Supplementary note: stepwise side-chain replacements in a nanobody against a PAZ domain-containing protein from Caenorhabditis remanei

The target is a PAZ domain-containing protein from Caenorhabditis remanei; the chain modeled here may be one domain of it.

Target sequence: MTTAQLNFQLRNKRPVYLEFLHRNESGIIQFTDDWTIDRTLLYQGRRVTVQQYFEDRYGFFLEFPRTRMIYFLGNSGSTYPQESIICEWY

Starting nanobody, numbered sequentially along the chain: QVQLVESGGGLVQAGGSLRLSCVVSGSISNILSLGWYRQAPGKQRELVAAILGTGSTEYVDSVKGRFTISKDNAKKTVYLQMNSLKPEDTADYFCNLRLFRGRPINVWGQGTQVTVSS

Structure prediction before any mutation:
Amino acid sequence: MTTAQLNFQLRNKRPVYLEFLHRNESGIIQFTDDWTIDRTLLYQGRRVTVQQYFEDRYGFFLEFPRTRMIYFLGNSGSTYPQESIICEWY
Amino acid sequence: QVQLVESGGGLVQAGGSLRLSCVVSGSISNILSLGWYRQAPGKQRELVAAILGTGSTEYVDSVKGRFTISKDNAKKTVYLQMNSLKPEDTADYFCNLRLFRGRPINVWGQGTQVTVSS
């Protein structure tokens, strides 16, 4: 399934985001073509993986780095690993 | 207090099938993921399958196409359908619930043994 097909299916859903990032609001998430396992960023002068970043910054071990990064609809400049989403039983 | 109770393990011939169930009870909120892990003697516990908050499913490569994770929200039950079982799948299988309580917390079941004979 393409990213566009995935995002079309999500248009009317509002999952709750992970609280430790102080994003306790619901919104429409979008999948990217950017995989968590391949994503890096500059942190404290070093290039680190998203997995390393979450461990170092938040003490949060990412179990599923082989998943697409996500963003909030309307704010594509900030992406997050899928494991940062909190949900309830549906 | 959250409790996980696994069932459905047993002895099965290679090529056979089993369905594991995990009933979740207690106060359940802020779910990060639902999953199954396994541990063979002398080995580390490893991920088998998981359902993320997005609804995405993840599998270890060795079980892709053979195992299916699913859930029944009304019964608060997580399943693992295991088809085309191999002796290498022999392990103690653990249900896992990851919750967010200011930090990620793992809740584990007691385990259910799966033994695949050749």

Every structure and every binding outcome described below is computed from modeled complexes of the two chains; none has been measured.

The first step combines I28L/L34F, both in CDR1, and the result ranks level with the starting design, which remains the current lead. Ile28 and Leu34 both rest against target Trp89. Leu28 keeps that contact, and Phe34 keeps it while also reaching target Cys87. Elsewhere, Phe100 in CDR3 loses its contact with target Phe60. The gain and the loss may offset each other, since all of these are nonpolar contacts of a similar kind.

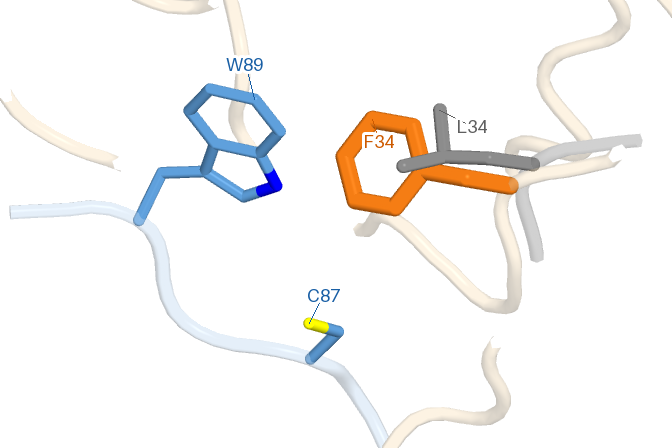
Close-up of L34F with target residues Cys87 and Trp89; the old side chain is gray, the new one orange and the target blue. The close-ups each come from a single predicted structure, whose polar contacts are dashed; some don't hold up in repeat predictions, and the text doesn't count them.

The next step pairs S29W in CDR1 with G53F in CDR2, and the model ranks it lower than the current lead, so neither replacement is kept. Trp29 makes no more of target Glu88 than Ser29 did, grazing it at most. Phe53 does find new neighbors, touching target Ile29, Ile85 and Cys87 where Gly53 had only a marginal contact with Cys87. Leu52 also gains contacts with target Thr67 and Gln82, while Glu58 loses Thr67. The added contacts do not explain the drop; one possible cost is a large, nonpolar Trp29 with little target surface to cover.

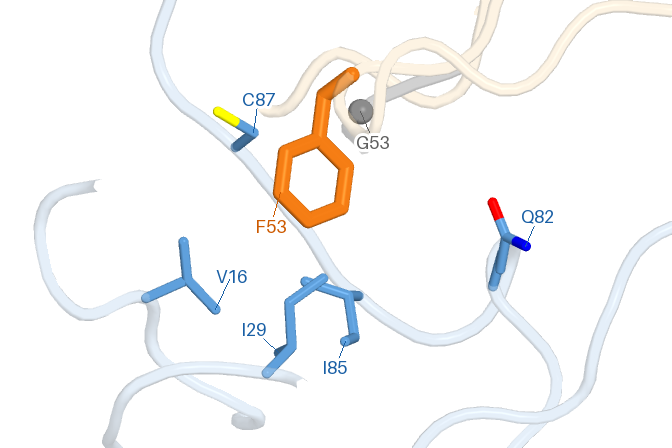
Close-up of G53F with target residues Val16, Ile29, Gln82, Ile85 and Cys87.

I28H/I31F/R101S, two replacements in CDR1 and one in CDR3, is predicted to boost binding, and all three are carried forward in a new current lead. His28 gives up the contact Ile28 had with target Trp89. Phe31 holds on to everything Ile31 had: a hydrogen bond between its backbone and that of target Cys87, and side-chain contact with Cys87 and Trp89. Residue 101 has no lasting target contact before or after. Leu32 now also meets target Ile86, and Leu52 meets Gln82. An aromatic ring beside Trp89 may suit position 31, but the three replacements are not separated here.

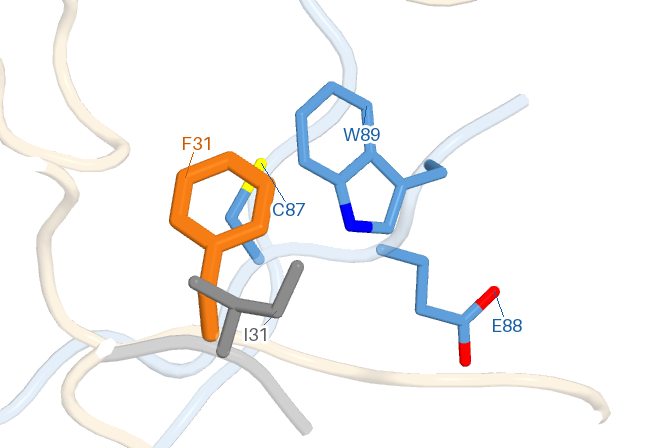
Close-up of I31F with target residues Cys87, Glu88 and Trp89.

Within CDR2, G53Q/S56T ranks higher than the current lead and replaces it. Gly53 has no side chain to offer and only grazes target Cys87. The side chain of Gln53 hydrogen-bonds to the backbone of target Cys87 and Tyr90 and lies against both residues. Thr56 keeps the hydrogen bond Ser56 made to target Gln82 and adds contact with Gln82 and Thr67. Nearby, the side chain of Asn30 now hydrogen-bonds to the backbone of target Glu88, although Phe31 loses its side-chain contact with Cys87. The new polar contacts at position 53 are a likely contributor, with the share due to Thr56 unknown.

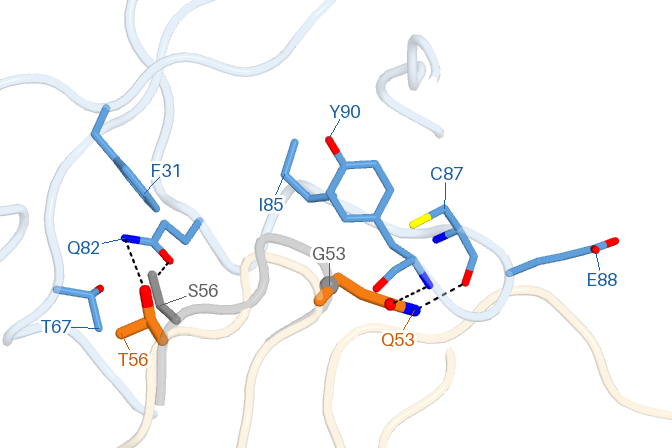
Close-up of G53Q and S56T with target residues Phe31, Thr67, Gln82, Ile85, Cys87, Glu88 and Tyr90.

With F31L/L34V in CDR1, the predicted effect is probably negative, though not certainly so, and the current lead stands. Leu31 retains the backbone hydrogen bond to target Cys87 and the contact with Trp89, and Val34 also still touches Trp89. Glu58 even gains target Thr67, and framework Val78 gains Trp89. The list of contacts therefore does not account for the result; both new side chains are smaller, which may mean thinner coverage of the tryptophan.

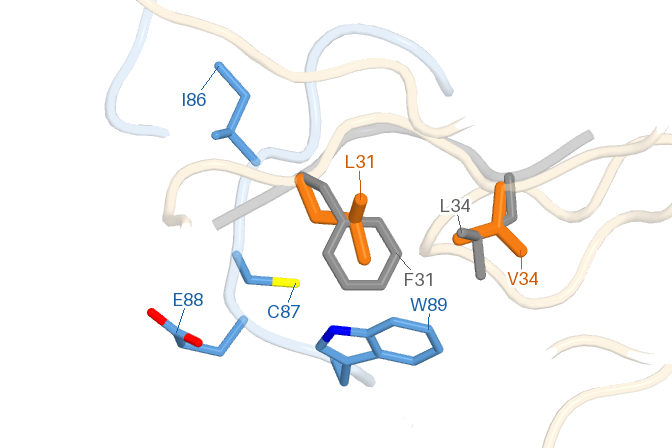
Close-up of F31L and L34V with target residues Ile86, Cys87, Glu88 and Trp89.

Q53R/T54L, side by side in CDR2, is much less likely to bind, by the model, and is dropped. Arg53 touches target Ile85 and Cys87 but makes neither of the hydrogen bonds that Gln53 made to the backbone of Cys87 and Tyr90. Thr54 had hydrogen-bonded to target Gln82 and touched target Phe31; Leu54 loses both, keeping contact with Gln82 and adding Ile70 and Ile85. Asn30 also loses its hydrogen bond to Glu88. A nonpolar leucine side chain cannot replace the hydrogen bond of threonine, which may explain part of the large drop.

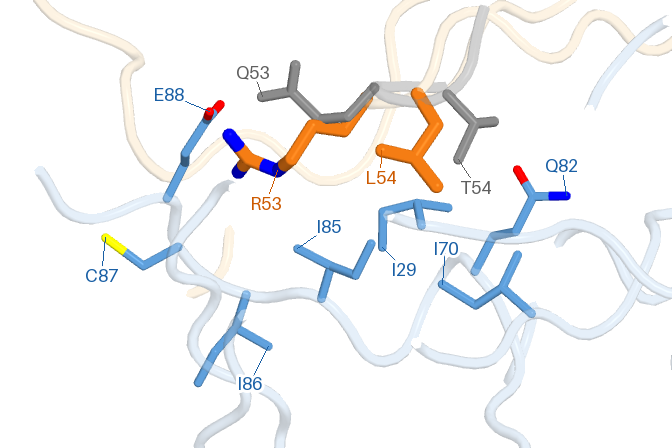
Close-up of Q53R and T54L with target residues Ile29, Ile70, Gln82, Ile85, Ile86, Cys87 and Glu88.

Another CDR1 pair, F31R/S33Y, ranks lower than the current lead, which is unchanged. Arg31 still lies against target Trp89 but no longer makes the backbone hydrogen bond to Cys87. Tyr33 makes fuller contact with target Phe64 than Ser33 did. Around them, Asn30 loses its hydrogen bond to Glu88, and Gln53 loses the one to Cys87 while keeping that to Tyr90. The lost hydrogen bonds plausibly outweigh the extra contact at Phe64.

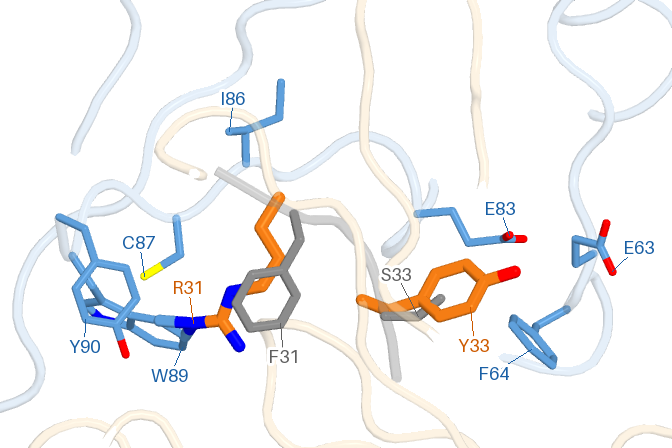
Close-up of F31R and S33Y with target residues Glu63, Phe64, Glu83, Ile86, Cys87, Trp89 and Tyr90.

L34P/L52Y/R98T changes one residue in each CDR, and it is predicted to diminish binding by a large margin; the current lead is retained. Before the change, Leu34 touches target Trp89, Leu52 touches Phe64, Gln82 and Glu83, and Arg98 forms salt bridges with Glu63 and Glu83. The model does not settle on a reliable placement for the altered complex, so its new contacts cannot be read. Threonine carries no charge to pair with the two glutamates, a likely part of the loss, but the three replacements cannot be told apart.

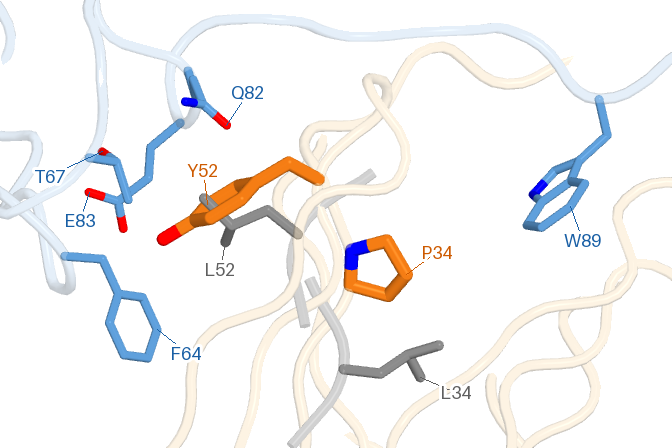
Close-up of L52Y and L34P with target residues Phe64, Thr67, Gln82, Glu83 and Trp89.

L34Y/A50N/F100Y also spans all three CDRs, and it ranks lower, leaving the current lead in place. Tyr34 still meets target Trp89 and Asn50 still meets Phe64, as Leu34 and Ala50 did. Tyr100 keeps target Phe60 but loses Phe20 and Ile86. Framework Val24 loses Trp89, and Asn30 loses both Cys87 and its hydrogen bond to Glu88. All three replacements add polarity where the neighbors are largely nonpolar, which may be unfavorable, though no single one can be blamed.

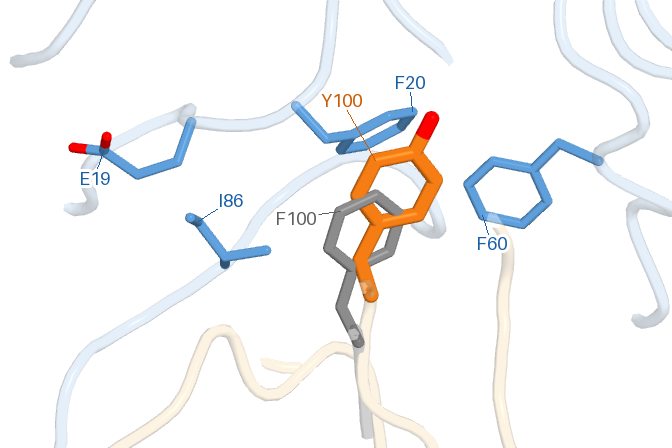
Close-up of F100Y with target residues Glu19, Phe20, Phe60 and Ile86.

For H28L/Q53Y, in CDR1 and CDR2, the predicted effect is strongly negative, and both residues stay as they were. Leu28 makes firmer contact with target Trp89 than His28. Tyr53 touches target Gln82, Ile85 and Cys87, and its side chain hydrogen-bonds to the backbone of Gln82, but the paired hydrogen bonds of Gln53 to Cys87 and Tyr90 are gone. Asn30 loses its hydrogen bond to Glu88, and Leu32 loses Phe60. The new contacts of the bulkier tyrosine apparently do not make up for what glutamine provided.

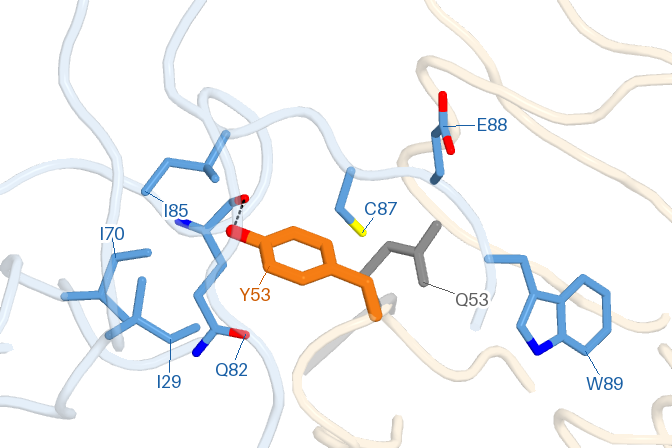
Close-up of Q53Y with target residues Ile29, Ile70, Gln82, Ile85, Cys87, Glu88 and Trp89.

Three CDR2 replacements, L52V/Q53V/T56Q, rank far lower than the current lead and are not adopted. In the lead, Leu52 covers parts of target Phe64, Gln82 and Glu83, Gln53 hydrogen-bonds to Cys87 and Tyr90, and Thr56 hydrogen-bonds to Gln82 beside Thr67. No dependable arrangement emerges for the altered loop, so what replaces these contacts is unknown. Valine at 53 has no polar side-chain group to restore the hydrogen bonds, which may matter most, but this step does not isolate it.

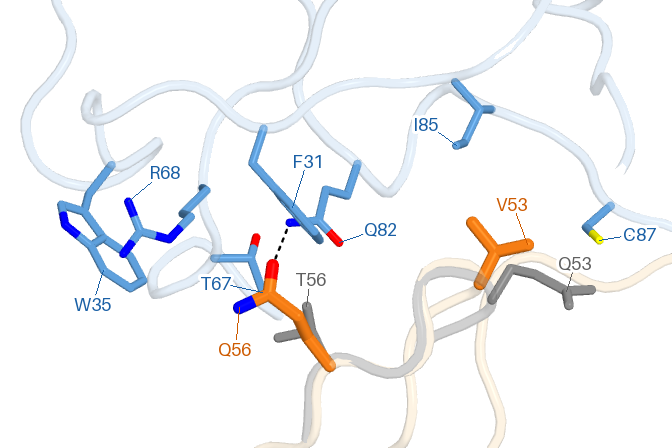
Close-up of Q53V and T56Q with target residues Phe31, Trp35, Thr67, Arg68, Gln82, Ile85 and Cys87.

A50L/Q53M/T54S, again confined to CDR2, is less likely to bind, by the model, than the current lead, which survives. Leu50 still touches target Phe64, and Ser54 preserves both the hydrogen bond to Gln82 and the contacts with Gln82 and Phe31. Met53 lies against target Ile86 and Cys87 but loses the hydrogen bonds to Cys87 and Tyr90. Leu52 loses Phe64, and Asn30 loses its hydrogen bond to Glu88. The exchange of a polar side chain for a largely nonpolar one at 53 is a plausible reason.

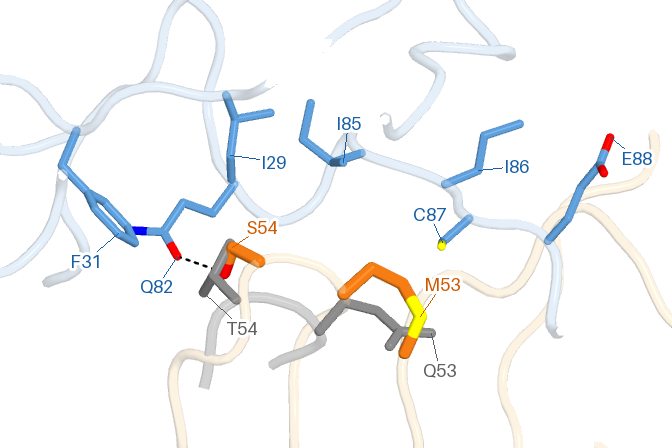
Close-up of Q53M and T54S with target residues Ile29, Phe31, Gln82, Ile85, Ile86, Cys87 and Glu88.

F31Y/R98K, in CDR1 and CDR3, is predicted to diminish binding, and the current lead keeps Phe31 and Arg98. Tyr31 reproduces the backbone hydrogen bond to target Cys87 and the contact with Trp89. Lys98 retains a salt bridge to Glu63 but loses the one to Glu83, and framework Lys71 loses Trp89. Lysine has the right charge, yet meeting only one of the two glutamates may leave it the weaker partner; any cost of Tyr31 is hidden in the pair.

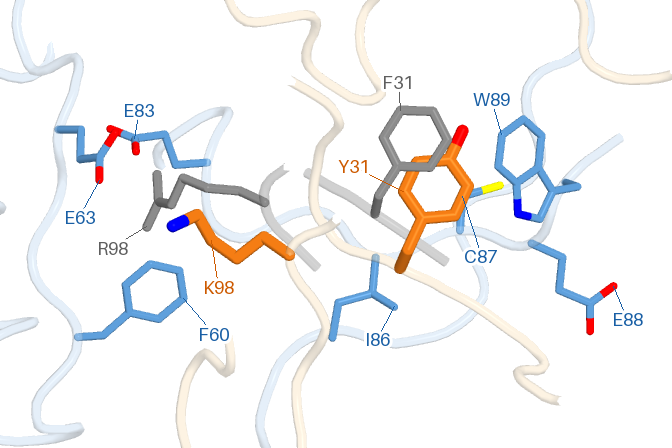
Close-up of F31Y and R98K with target residues Phe60, Glu63, Glu83, Ile86, Cys87, Glu88 and Trp89.

L34F/F100Y, in CDR1 and CDR3, ranks about even with the current lead and so does not displace it. Phe34 still meets target Trp89, and Tyr100 keeps all of Phe20, Phe60 and Ile86. Ser29 gains a backbone-to-backbone hydrogen bond with target Glu88, and Phe31 gains contact with the same residue, while Asn30 loses its side-chain hydrogen bond there and its contact with Cys87. These shifts may roughly cancel.

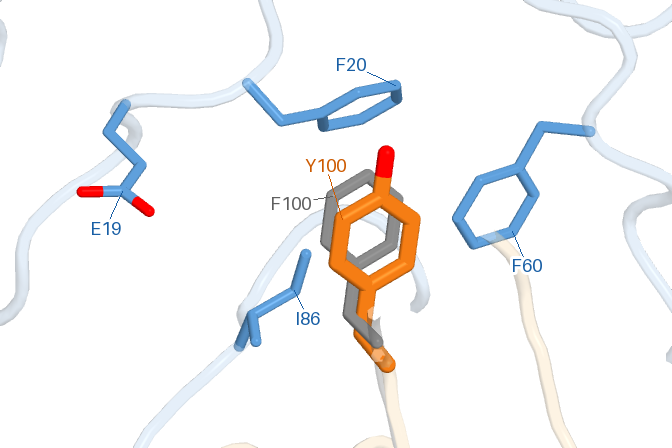
Close-up of F100Y with target residues Glu19, Phe20, Phe60 and Ile86.

Step L32E/P104N, in CDR1 and CDR3, makes no clear difference to the predicted ranking, and the current lead remains. Leu32 touches target Phe60 and Ile86; Glu32 keeps Ile86, loses Phe60 and comes near target Glu83, which carries the same negative charge. Pro104 had covered Phe60, whereas Asn104 only skims Phe61 and Glu63. Ser101 picks up contact with Phe60. On charge and polarity a loss might be expected, so the contacts do not explain the tie.

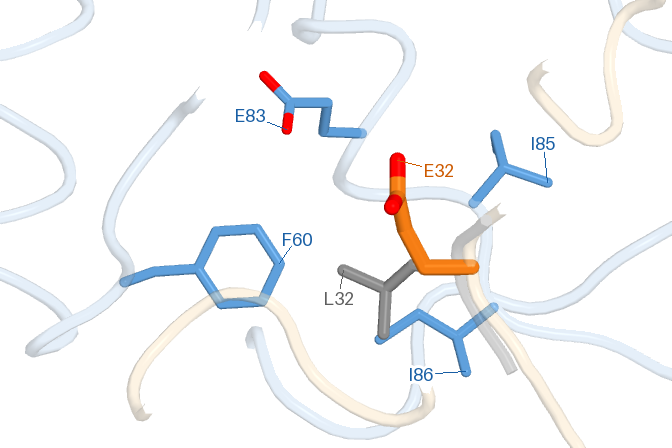
Close-up of L32E with target residues Phe60, Glu83, Ile85 and Ile86.

S29H/L99E, in CDR1 and CDR3, ranks higher, and both replacements enter a new current lead. His29 comes only marginally near target Cys87 and Glu88, where Ser29 had no lasting contact. Residue 99 touches nothing on the target either as leucine or as glutamate. The direct contacts therefore give no real explanation for the gain, and the two replacements are not separated.

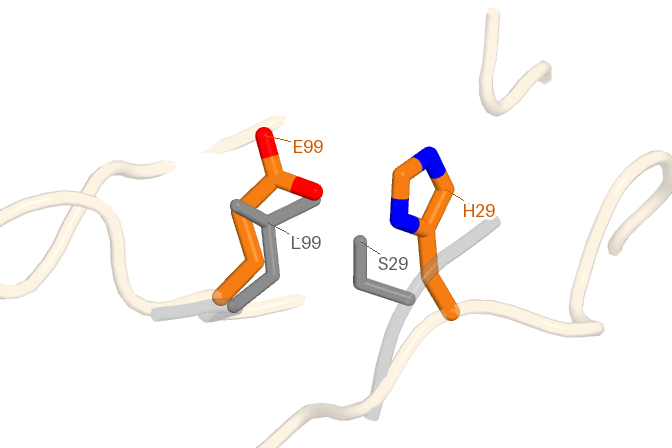
Close-up of S29H and L99E, with no target residue close enough to be drawn.

In CDR2, Q53G/T54S has a strongly negative predicted effect, and the current lead is unchanged. Gly53 is left with a marginal contact at target Cys87. Ser54 keeps the hydrogen bond to Gln82 and the contact with target Phe31 but loses Ile29. Asn30 loses Cys87 and its hydrogen bond to Glu88, though the binder's Phe31 regains Cys87. Glycine removes the side chain that made the hydrogen bonds at 53, a likely source of much of the loss.

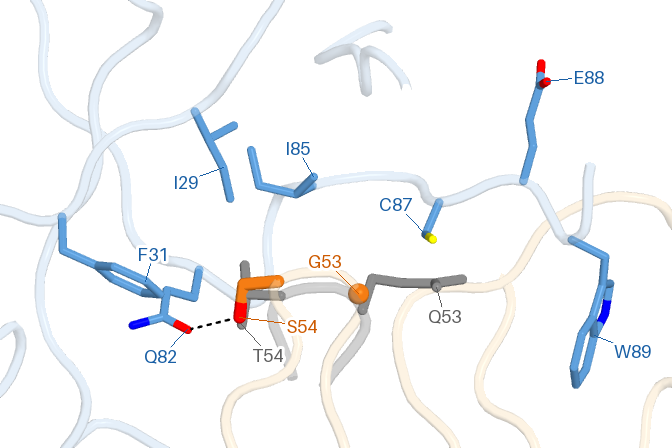
Close-up of T54S and Q53G with target residues Ile29, Phe31, Gln82, Ile85, Cys87, Glu88 and Trp89.

F31I/Q53G, in CDR1 and CDR2, falls far below the current lead in the ranking and is set aside. Ile31 still touches target Trp89 but lacks the backbone hydrogen bond to Cys87. Gly53 again only grazes Cys87, with no hydrogen bonds. Val24 loses Trp89, and Asn30 loses Cys87 and its hydrogen bond to Glu88. Losing polar contacts at both positions fits the size of the drop, without showing how it divides.

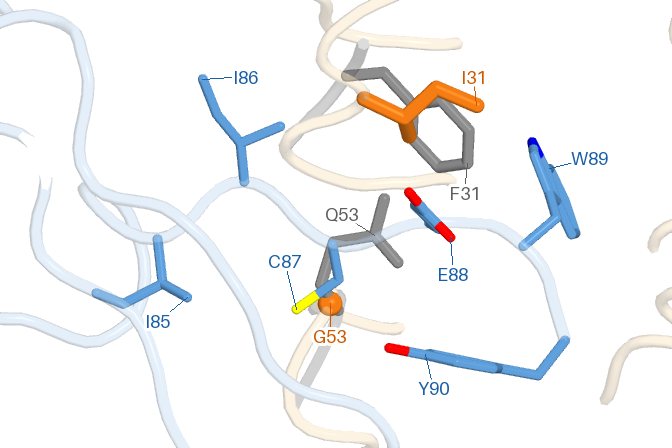
Close-up of F31I and Q53G with target residues Ile85, Ile86, Cys87, Glu88, Trp89 and Tyr90.

N30D/L32N/T54N, two replacements in CDR1 and one in CDR2, is far less likely to bind, by the model, and the current lead holds. There, the side chain of Asn30 hydrogen-bonds to target Glu19 and to the backbone of Glu88, Leu32 touches Phe60 and Glu83, and Thr54 hydrogen-bonds to Gln82. The altered complex has no placement worth trusting, so the new contacts stay unknown. Aspartate would bring negative charge toward Glu19, a possible source of repulsion, but the other two replacements may contribute as well.

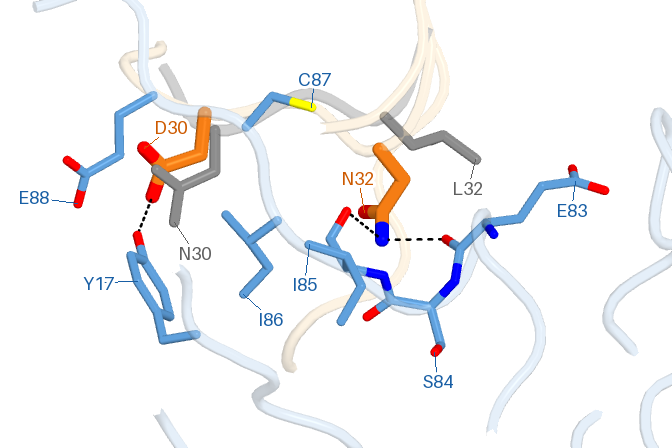
Close-up of N30D and L32N with target residues Tyr17, Glu83, Ser84, Ile85, Ile86, Cys87 and Glu88.

The overall best design is the lead produced by S29H/L99E. It carries I28H/S29H/I31F/G53Q/S56T/L99E/R101S relative to the start, ranks far higher than the start, and has a confidently modeled interface.

Best design: QVQLVESGGGLVQAGGSLRLSCVVSGSHHNFLSLGWYRQAPGKQRELVAAILQTGTTEYVDSVKGRFTISKDNAKKTVYLQMNSLKPEDTADYFCNLREFSGRPINVWGQGTQVTVSS

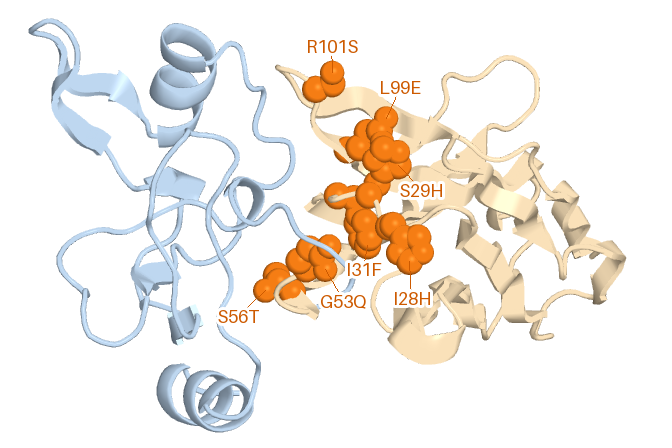
The whole final complex, target pale blue and binder pale orange, with the side chains that differ from the start as orange spheres.

The predictions favor a binder that joins nonpolar cover to a few well-placed polar contacts. Position 53 gives the most consistent lesson: glutamine, whose side chain hydrogen-bonds to the backbone of target Cys87 and Tyr90, outranks every alternative tried there, whether small, nonpolar, aromatic or charged, although each came with other replacements. Position 54 seems to want a small side chain able to hydrogen-bond to target Gln82. Threonine is the safest choice; leucine and asparagine appear only in steps with large losses, and serine keeps the hydrogen bond but was never tested alone. Threonine at 56 also suits Gln82 and Thr67. Beside target Trp89, position 31 favors phenylalanine over leucine, isoleucine, tyrosine or arginine, again with partners changed, while position 34 accepts leucine or phenylalanine. Position 98 favors arginine facing target Glu63 and Glu83. Position 100 favors an aromatic ring near Phe20 and Phe60, with tyrosine tolerated in one pairing. Asn30, Ala50 and Leu52 are best left alone, since every step that altered them ranked lower. Positions 32 and 104 look more forgiving, as L32E/P104N changed little. What the predictions advise against is giving up the hydrogen bonds of CDR2 for nonpolar bulk, or removing the positive charge at 98. The gains that came with His28, His29, Glu99 and Ser101 have no clear basis in contacts, and are better treated as observations than as rules.